Student: What part of the target does this binder cover?

Tutor: The target is phosphoribosylpyrophosphate synthetase from Psychroflexus, possibly just one domain. The binder, a nanobody, covers several strands and a neighbouring helix, where hydrophobic side chains lie among charged ones. All structures and outcomes here come from computation, not experiment.

Student: Here are the sequences, each numbered sequentially, with no antibody scheme.

Target: MDTQTLSQKIEELKQKGYLVNYSVKDNRIVNQDEKIELKIDDLIIDDFFRFEGMSNPSDTSILYAINTENGKKGTLVEGYGVNSSISKALAEKIK

Starting binder: QVQLVESGGGLVQAGGSLRLSCAASGNISSIYIMGWYRQTPGSQRELVATIQMRRGRPAGNTNYVDSVKGRFTISGDNAKNTVYLQMSSLKPEDTAVYYCNLFMLDPVLGRPVDYWGQGTQVTVSS

The two are predicted to dock like this:
């Protein structure tokens, strides 16, 4: 199968400069050591990608290629159907 | 809401070609994923091909299931929110209902959403 996995796409994006691993914690977008917080207003979504699980319908993941006003590019992964309080803000950024 | 209109299915002999079209309308985000899935009775719906659609930028990432690589080509027209599946060298095992799909982060619903077309029958006779 020529379809890339989530990990393969993350590595590809790192080679394109998306080096920061972002996550959502307590309704905030932070880097992996929680020293940098992204404000929603500063966030730019360059792309997103969908990854489906082969054997579990709830395994869909969404990978965001995130940019910022100050140029700190990174990735963010969220599950499809997870009720994220951030999801609406992300959707507004790409409308 | 988003509406999807498929066209282009039908009956064709093995070795033949068909071109499916799917036009999307409604409140569509600036980045979304369109594609085609297919289903036979008694089986799960199978991904066939997807393409990343982006307003004001060229279409992006494509994916294909292995069984159609080299035979099917997905393409998009961003200005019309339309995708095409060019199917060549058709085999009887390609017989299925083909469903157009649009996946986006819906700002009104505040979450990821899948939209589906009604399906179009493709029948490949031997």
């Amino acid at each position: 199968m020529d379809t890339q996995t989530l990990s393969q796409k993350i590595e590809e994006l790192k080679q394109k400069g998306y080096l920061v691993n972002y996550s959502v914690k307590d309704n905030r977008i932070v880097n992996q050591d929680e020293k940098i917080e992204l404000k929603i207003d500063d966030l730019i979504i360059d792309d997103f990608f969908r990854f489906e699980g082969m054997s579990n319908p709830s395994d869909t993941s969404i990978l965001y290629a995130i940019n910022t006003e100050n140029g700190k590019k990174g990735t963010l992964v969220e599950g499809y159907g997870v009720n994220s309080s951030i999801s609406k803000a992300l959707a507004e950024k790409i409308k | 809401q988003v509406q999807l209109v498929e066209s282009g299915g039908g009956l064709v002999q093995a070795g033949g070609s068909l071109r499916l079209s799917c036009a999307a309308s409604g409140n569509i985000s600036s980045i979304y994923i369109m594609g085609w899935y297919r289903q036979t009775p008694g089986s799960q719906r199978e991904l066939v091909a997807t393409i990343q659609m982006r307003r004001g930028r060229p279409a992006g990432n494509t994916n294909y299931v292995d069984s159609v690589k080299g035979r099917f080509t997905i393409s998009g027209d961003n200005a019309k929110n339309t995708v095409y599946l060019q199917m060549s060298s058709l085999k009887p095992e390609d017989t299925a209902v083909y469903y157009c799909n649009l996946f986006m982060l819906d700002p009104v619903l505040g979450r990821p959403v899948d939209y589906w077309g009604q399906g179009t029958q493709v029948t490949v006779s031997s």

Each mutant changes the working design, the best binder so far. Take I33W/R57Y/L105Y. Ile33 in CDR1 rests on target Phe48, Phe49 and Arg50, Arg57 in CDR2 pairs with target Asp47, and Leu105 in CDR3 meets target Phe48, Tyr64, Ala91 and Ile94. Gain or loss?

Tutor: A large predicted loss, with no reliable placement on the target. The aromatics may crowd the interface, and a salt bridge is removed, but I cannot separate those effects.

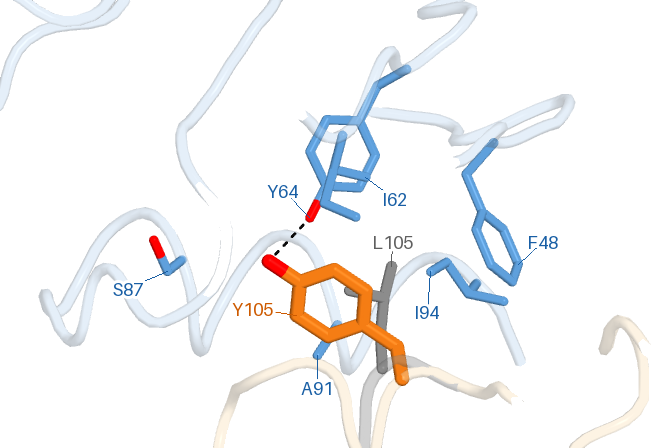
L105Y near target Phe48, Tyr64 and Ile94, with the old side chain gray, the new orange and target residues blue. Dashes in these pictures mark polar contacts in a single prediction; the text goes by what most predictions agree on, which may be fewer bonds.

Student: Gln52 in CDR2 hydrogen-bonds to the backbone of target Phe48. What does Q52Y do to complex formation?

Tutor: It is predicted to be about unaffected, so Gln52 stays. Tyrosine lies against target Phe49 and bonds to the backbone of target Arg50, but lost hydrogen bonds to target Glu52 and Lys9 may offset that.

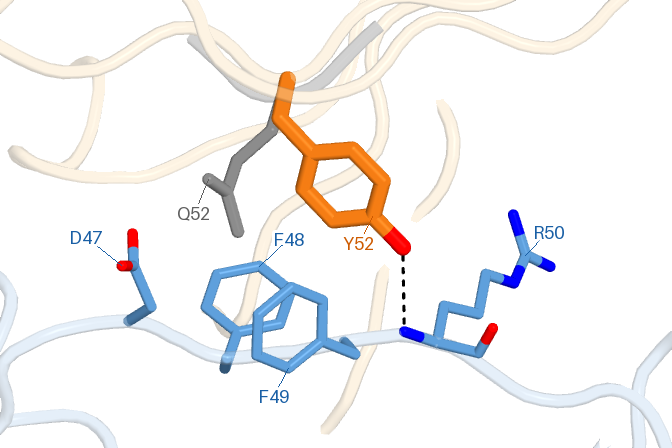
Q52Y beside target Phe48, Phe49 and Arg50.

Student: Is S30Y/F103A/G110E predicted to bind more strongly? Ser30 and Gly110 bond to the backbones of target Ile94 and Lys88, respectively, while Phe103 sits against target Phe48, Arg50, Ile62 and Tyr80.

Tutor: No, predicted binding weakens sharply, and the pose is uncertain. Stripping the ring from position 103 probably leaves a cavity, though the other changes could contribute.

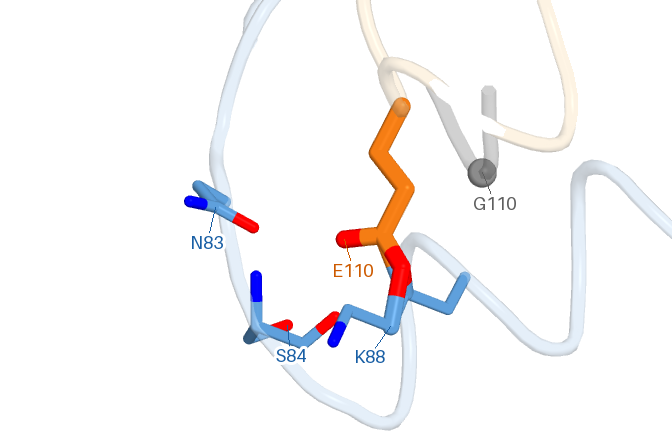
G110E near target Asn83, Ser84 and Lys88.

Student: Is S29G/R54Y/L105V a gain or a loss? Ser29 grazes target Ile94 and Lys95, Arg54 pairs with target Asp47, and Leu105 occupies the hydrophobic patch between strands and helix.

Tutor: A predicted wash, so it is set aside. Gly29 has no lasting contact, Tyr54 hydrogen-bonds to target Asp47, and Val105 keeps leucine's partners. These substitutes seem to cover much the same jobs.

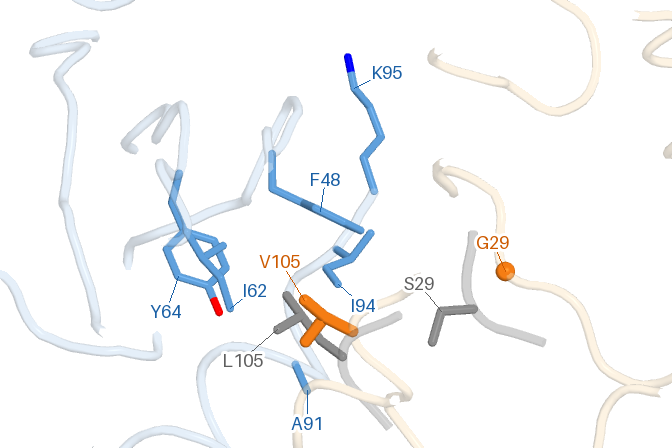
L105V and S29G with target Phe48, Tyr64, Ile94 and Lys95.

Student: Pro107 in CDR3 leans on target Lys95. How does P107S affect complex formation?

Tutor: Little difference is predicted, and proline stays. Serine touches target Lys95 and Ala91, suggesting that this contact does not require the ring.

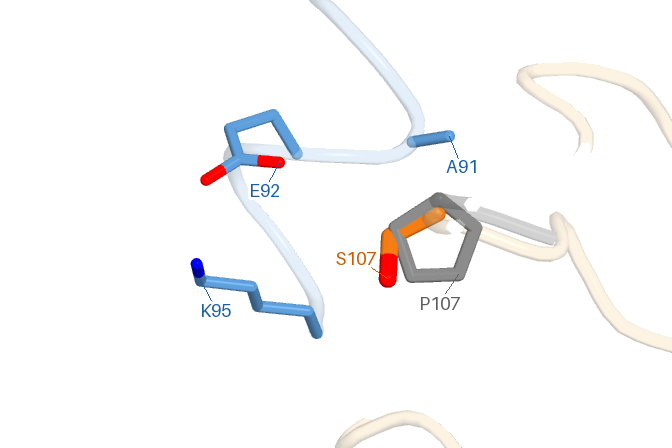
P107S beside target Ala91, Glu92 and Lys95.

Student: Is S30D/I33F/P112R expected to strengthen binding? Ser30 holds the backbone of target Ile94, Ile33 covers the strand around target Phe48, and Pro112 rests on target Ile62 and Tyr80.

Tutor: No, it is predicted to be much weaker, without a dependable pose. Extra bulk or charge against hydrophobic surface could be responsible.

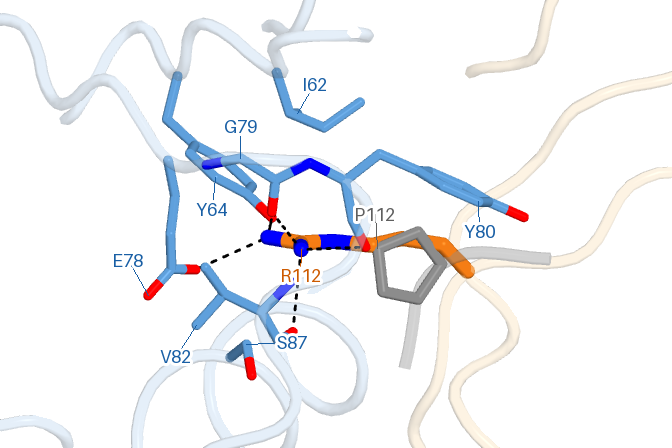
P112R near target Ile62, Tyr64 and Tyr80.

Student: In S30R/Y32R/F103E, Ser30 has those same bonds, Tyr32 skims target Phe48, and Phe103 lies between target Phe48 and Tyr80. Gain or loss?

Tutor: A heavy predicted loss, with no convincing complex. Glutamate among hydrophobic neighbours is one suspect, since burying a charge costs its hydration.

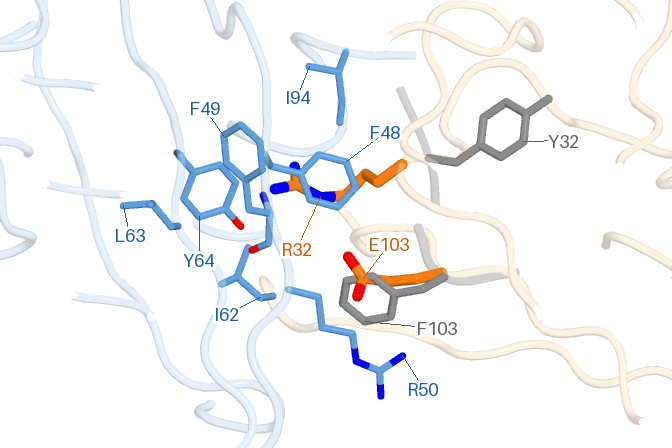
F103E and Y32R laid onto the working design's pose, near target Phe48, Arg50 and Ile62.

Student: What about complex formation with G110D/P112M/D114W? Gly110 bonds to target Lys88, Pro112 meets target Ile62 and Tyr80, and Asp114 engages target Arg50 and Tyr80.

Tutor: It is predicted to be strongly disfavoured, and no clear pose emerges. Replacing glycine and proline together may reshape CDR3.

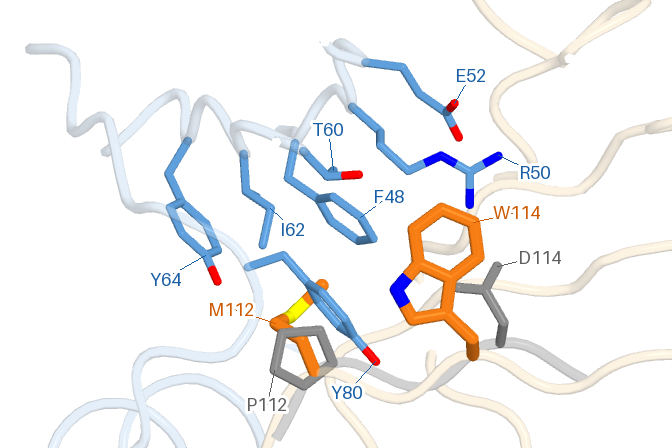
D114W and P112M with target Arg50, Glu52, Ile62 and Tyr80.

Student: Is modelled binding stronger with I33V/Q52F/L105D? Ile33 and Gln52 both contact target Phe48, and Leu105 sits in the hydrophobic patch.

Tutor: No, predicted binding falls steeply and the placement is unreliable. Aspartate seems ill suited to that patch, though it is not tested alone.

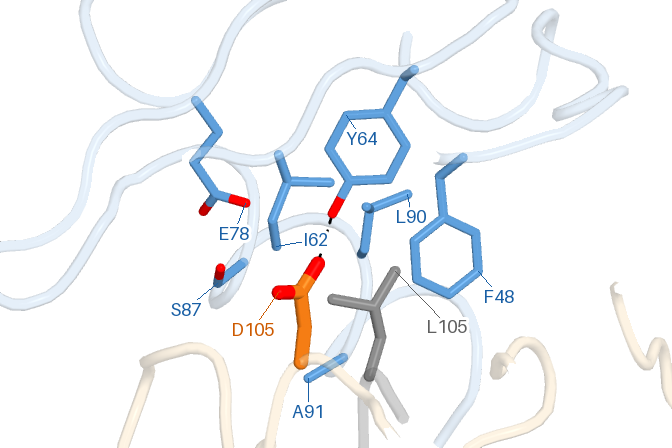
L105D near target Phe48, Tyr64 and Ala91.

Student: Is S30T/V108P/V113L a gain or a loss? Ser30 bonds to target Ile94, Val108 has no regular partner, and Val113 brushes target Tyr80.

Tutor: A large predicted loss. Pro108 reaches target Ile45, but Thr30 and Leu113 hold nothing steadily, and Ile31 and Leu105 both leave target Ile94. The grip on the helix appears to slip.

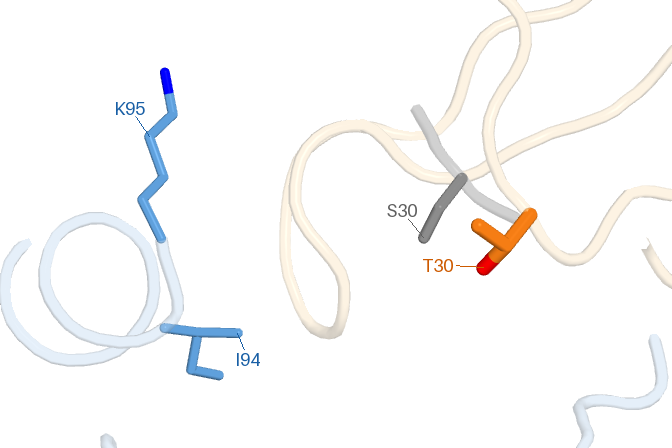
S30T beside target Ile94 and Lys95.

Student: How does I31M/Q52Y/R111G affect complex formation? Ile31 lies on target Asp47, Phe48 and Ile94, Gln52 bonds to target Phe48, and Arg111 has no stable contact.

Tutor: It is predicted to be favoured, and this becomes the working design. Met31 keeps isoleucine's partners, Tyr52 engages target Phe49 and Arg50 as before, and Gly111 just reaches the helix. Since Q52Y alone is neutral, the benefit probably needs flexible methionine, compact glycine or the combination.

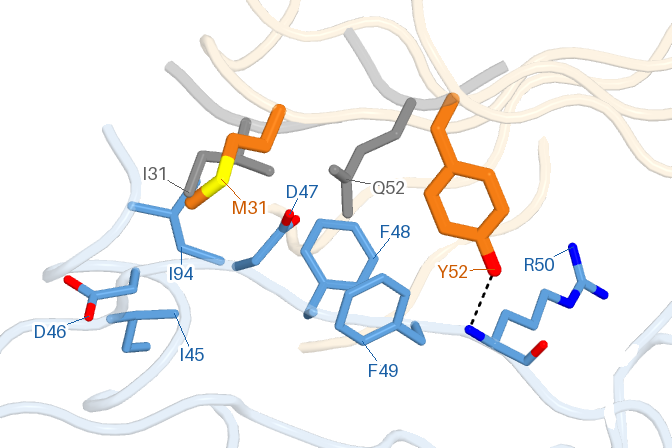
I31M and Q52Y with target Asp47, Phe48, Phe49, Arg50 and Ile94.

Student: Is I33F/D106R/G111N predicted to bind more strongly than that? Ile33 rests on target Phe48 and Arg50, while Asp106 and Gly111 skim the helix around target Ala91.

Tutor: No, far weaker binding is expected, with no trustworthy pose. Every mutant with an aromatic at 33 fares badly, hinting at limited room, but each carries other changes.

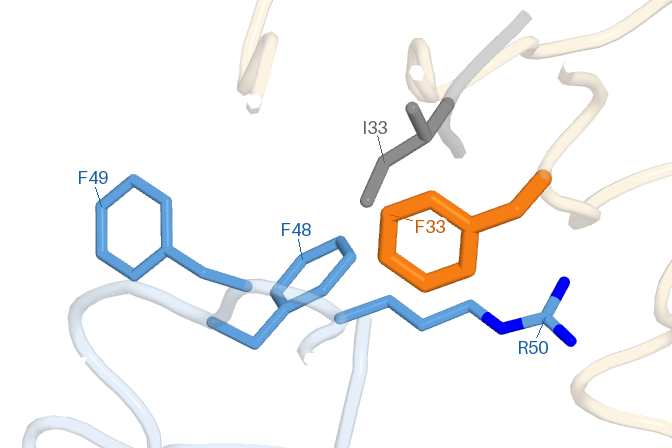
I33F beside target Phe48, Phe49 and Arg50.

Student: In L105K/P107I/G111R, Leu105 fills the patch, Pro107 now contacts target Lys88, Ala91 and Glu92, and Gly111 grazes the helix. Gain or loss?

Tutor: A predicted loss. Lys105 bonds to the backbones of target Glu92 and Ile94 but abandons target Phe48 and Tyr64. Ile107 loses hold and Arg111 hardly touches. The new polar bonds apparently fail to repay the lost packing.

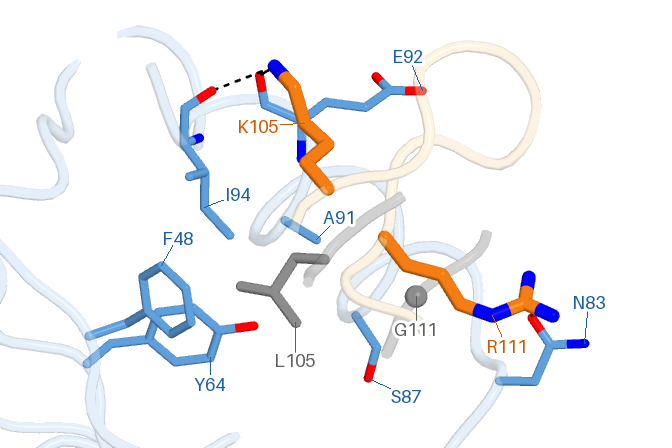
L105K and G111R with target Phe48, Tyr64, Glu92 and Ile94.

Student: What does L105W/G110N/P112T do to complex formation? Leu105 spans target Phe48 to Ile94, Gly110 lies lightly by target Lys88, and Pro112 rests on target Tyr80.

Tutor: It is predicted to be strongly disfavoured. Trp105 leaves target Phe48 and spreads along the helix, Asn110 bonds to target Lys88, and Thr112 only brushes target Tyr80. Pro107 also loses helix contacts, so the loop may be displaced.

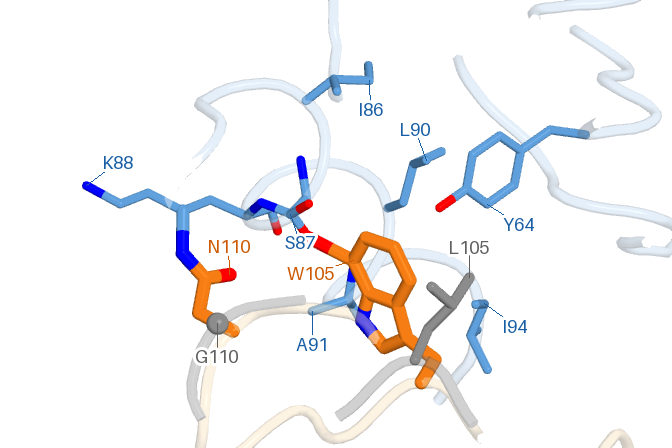
L105W and G110N with target Tyr64, Lys88, Leu90 and Ile94.

Student: Asp114 in CDR3 forms a salt bridge with target Arg50. Is D114Y expected to bind more strongly?

Tutor: Yes, stronger binding is predicted, and it joins the working design. Tyr114 hydrogen-bonds to target Glu52, which binder Tyr37 releases, and Ser30 regains a backbone bond with target Ile94. Tyrosine's longer reach and lower cost of shedding water may outweigh the salt bridge.

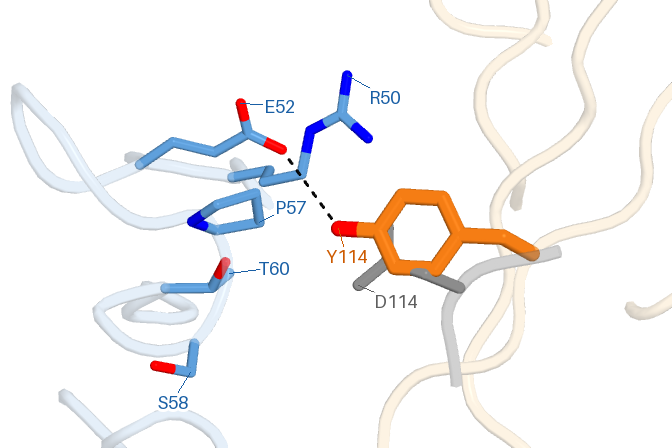
D114Y near target Arg50, Glu52 and Thr60.

Student: Is Y32R/P107N/L109W a gain or a loss? Tyr32 skims target Phe48, Pro107 lies on target Ala91, Glu92 and Lys95, and Leu109 brushes target Asn83 and Lys88.

Tutor: A large predicted loss. Arg32 remains marginal, Trp109 meets target Asn83, and Asn107 keeps only target Lys95. Reduced helix packing may contribute, but hardly explains so large a drop.

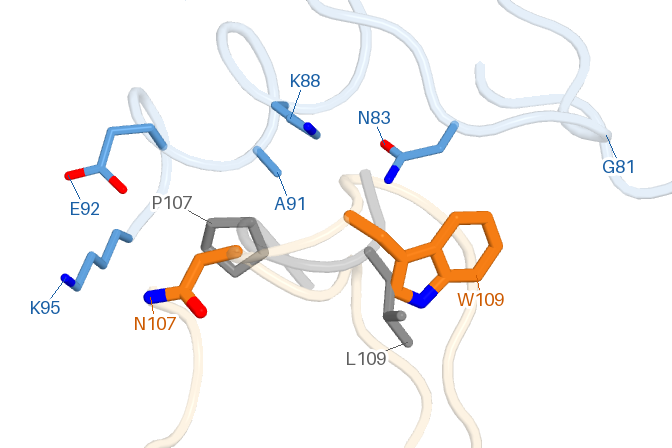
P107N and L109W with target Asn83, Ala91, Glu92 and Lys95.

Student: And complex formation with Y32Q/R54K/D106N? Tyr32 and Asp106 lightly touch target Phe48 and Ala91, respectively, and Arg54 pairs with target Asp47.

Tutor: It is predicted to be strongly disfavoured. Gln32 and Asn106 stay marginal. Lys54 keeps the salt bridge and bonds to the backbone of target Asp46, while Arg57 loses both residues. That exchange explains little; perhaps Tyr32 or Asp106 supports a loop's shape.

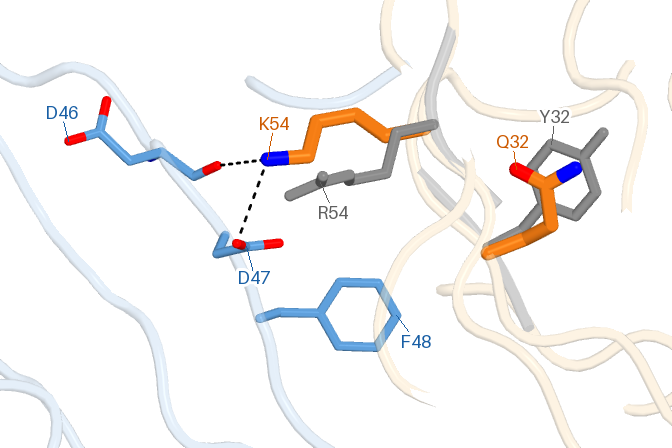
R54K and Y32Q with target Asp46, Asp47 and Phe48.

Student: Does M53R/L105F/V108E strengthen predicted binding? Met53 has no regular contact, Leu105 now meets target Ile62, Tyr64, Ala91 and Ile94, and Val108 grazes target Lys88.

Tutor: Yes, predicted binding improves, and all three changes are kept. Phe105 trades target Ile62 for Phe48, and binder Tyr37 bonds to target Arg50 and Glu52, although Arg57 loses its salt bridge. Arg53 and Glu108 make no lasting contacts, so a better-filled patch is the likeliest reason, though unproven.

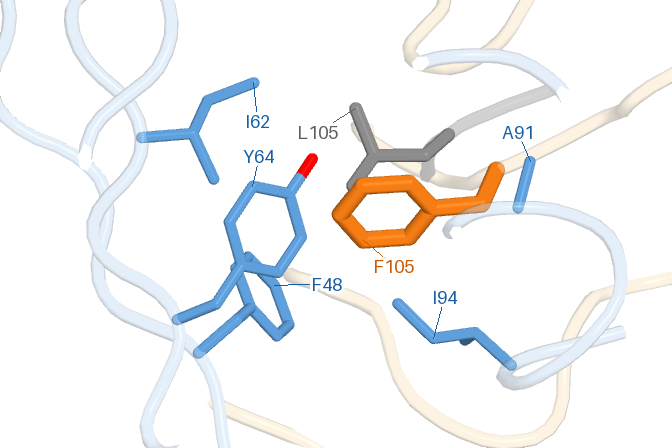
L105F among target Phe48, Ile62, Tyr64, Ala91 and Ile94.

Student: Which design is best overall?

Tutor: That one, I31M/Q52Y/M53R/L105F/V108E/R111G/D114Y. It has a confidently modelled interface and is predicted to bind far better than the start.

Final binder: QVQLVESGGGLVQAGGSLRLSCAASGNISSMYIMGWYRQTPGSQRELVATIYRRRGRPAGNTNYVDSVKGRFTISGDNAKNTVYLQMSSLKPEDTAVYYCNLFMFDPELGGPVYYWGQGTQVTVSS

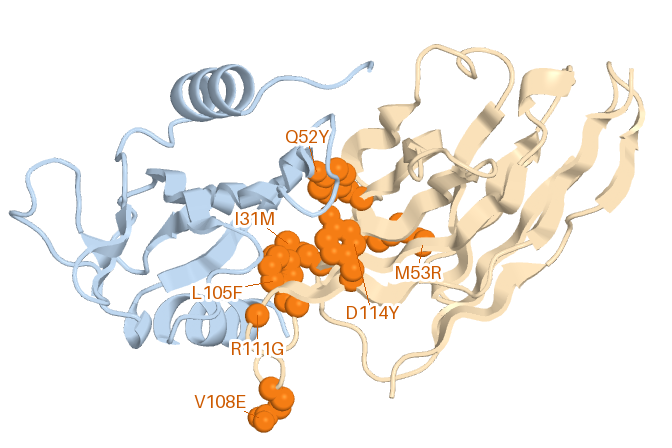
The whole final complex, target pale blue and binder pale orange, with changed side chains as orange spheres.

Student: So what does this target want from a binder?

Tutor: The predictions favour hydrophobic cover over target Phe48, Ile62, Tyr64, Tyr80, Ala91 and Ile94. Binder Met31, Ile33, Phe103, Phe105 and Pro112 supply it, with Pro107 against the helix. Around that core they favour Ser30 bonding to the backbone of target Ile94, Arg54 and Arg57 facing target Asp47 and Asp46, and tyrosines at 37, 52 and 114, which offer both rings and hydrogen bonds near target Arg50 and Glu52.

They discourage charge at binder positions 103 and 105, tyrosine or tryptophan at 105, aromatics at 33, larger residues at 110, and replacing Ser30, Tyr32, Phe103 or Pro112. Those warnings all come from combined changes, so each remains tentative.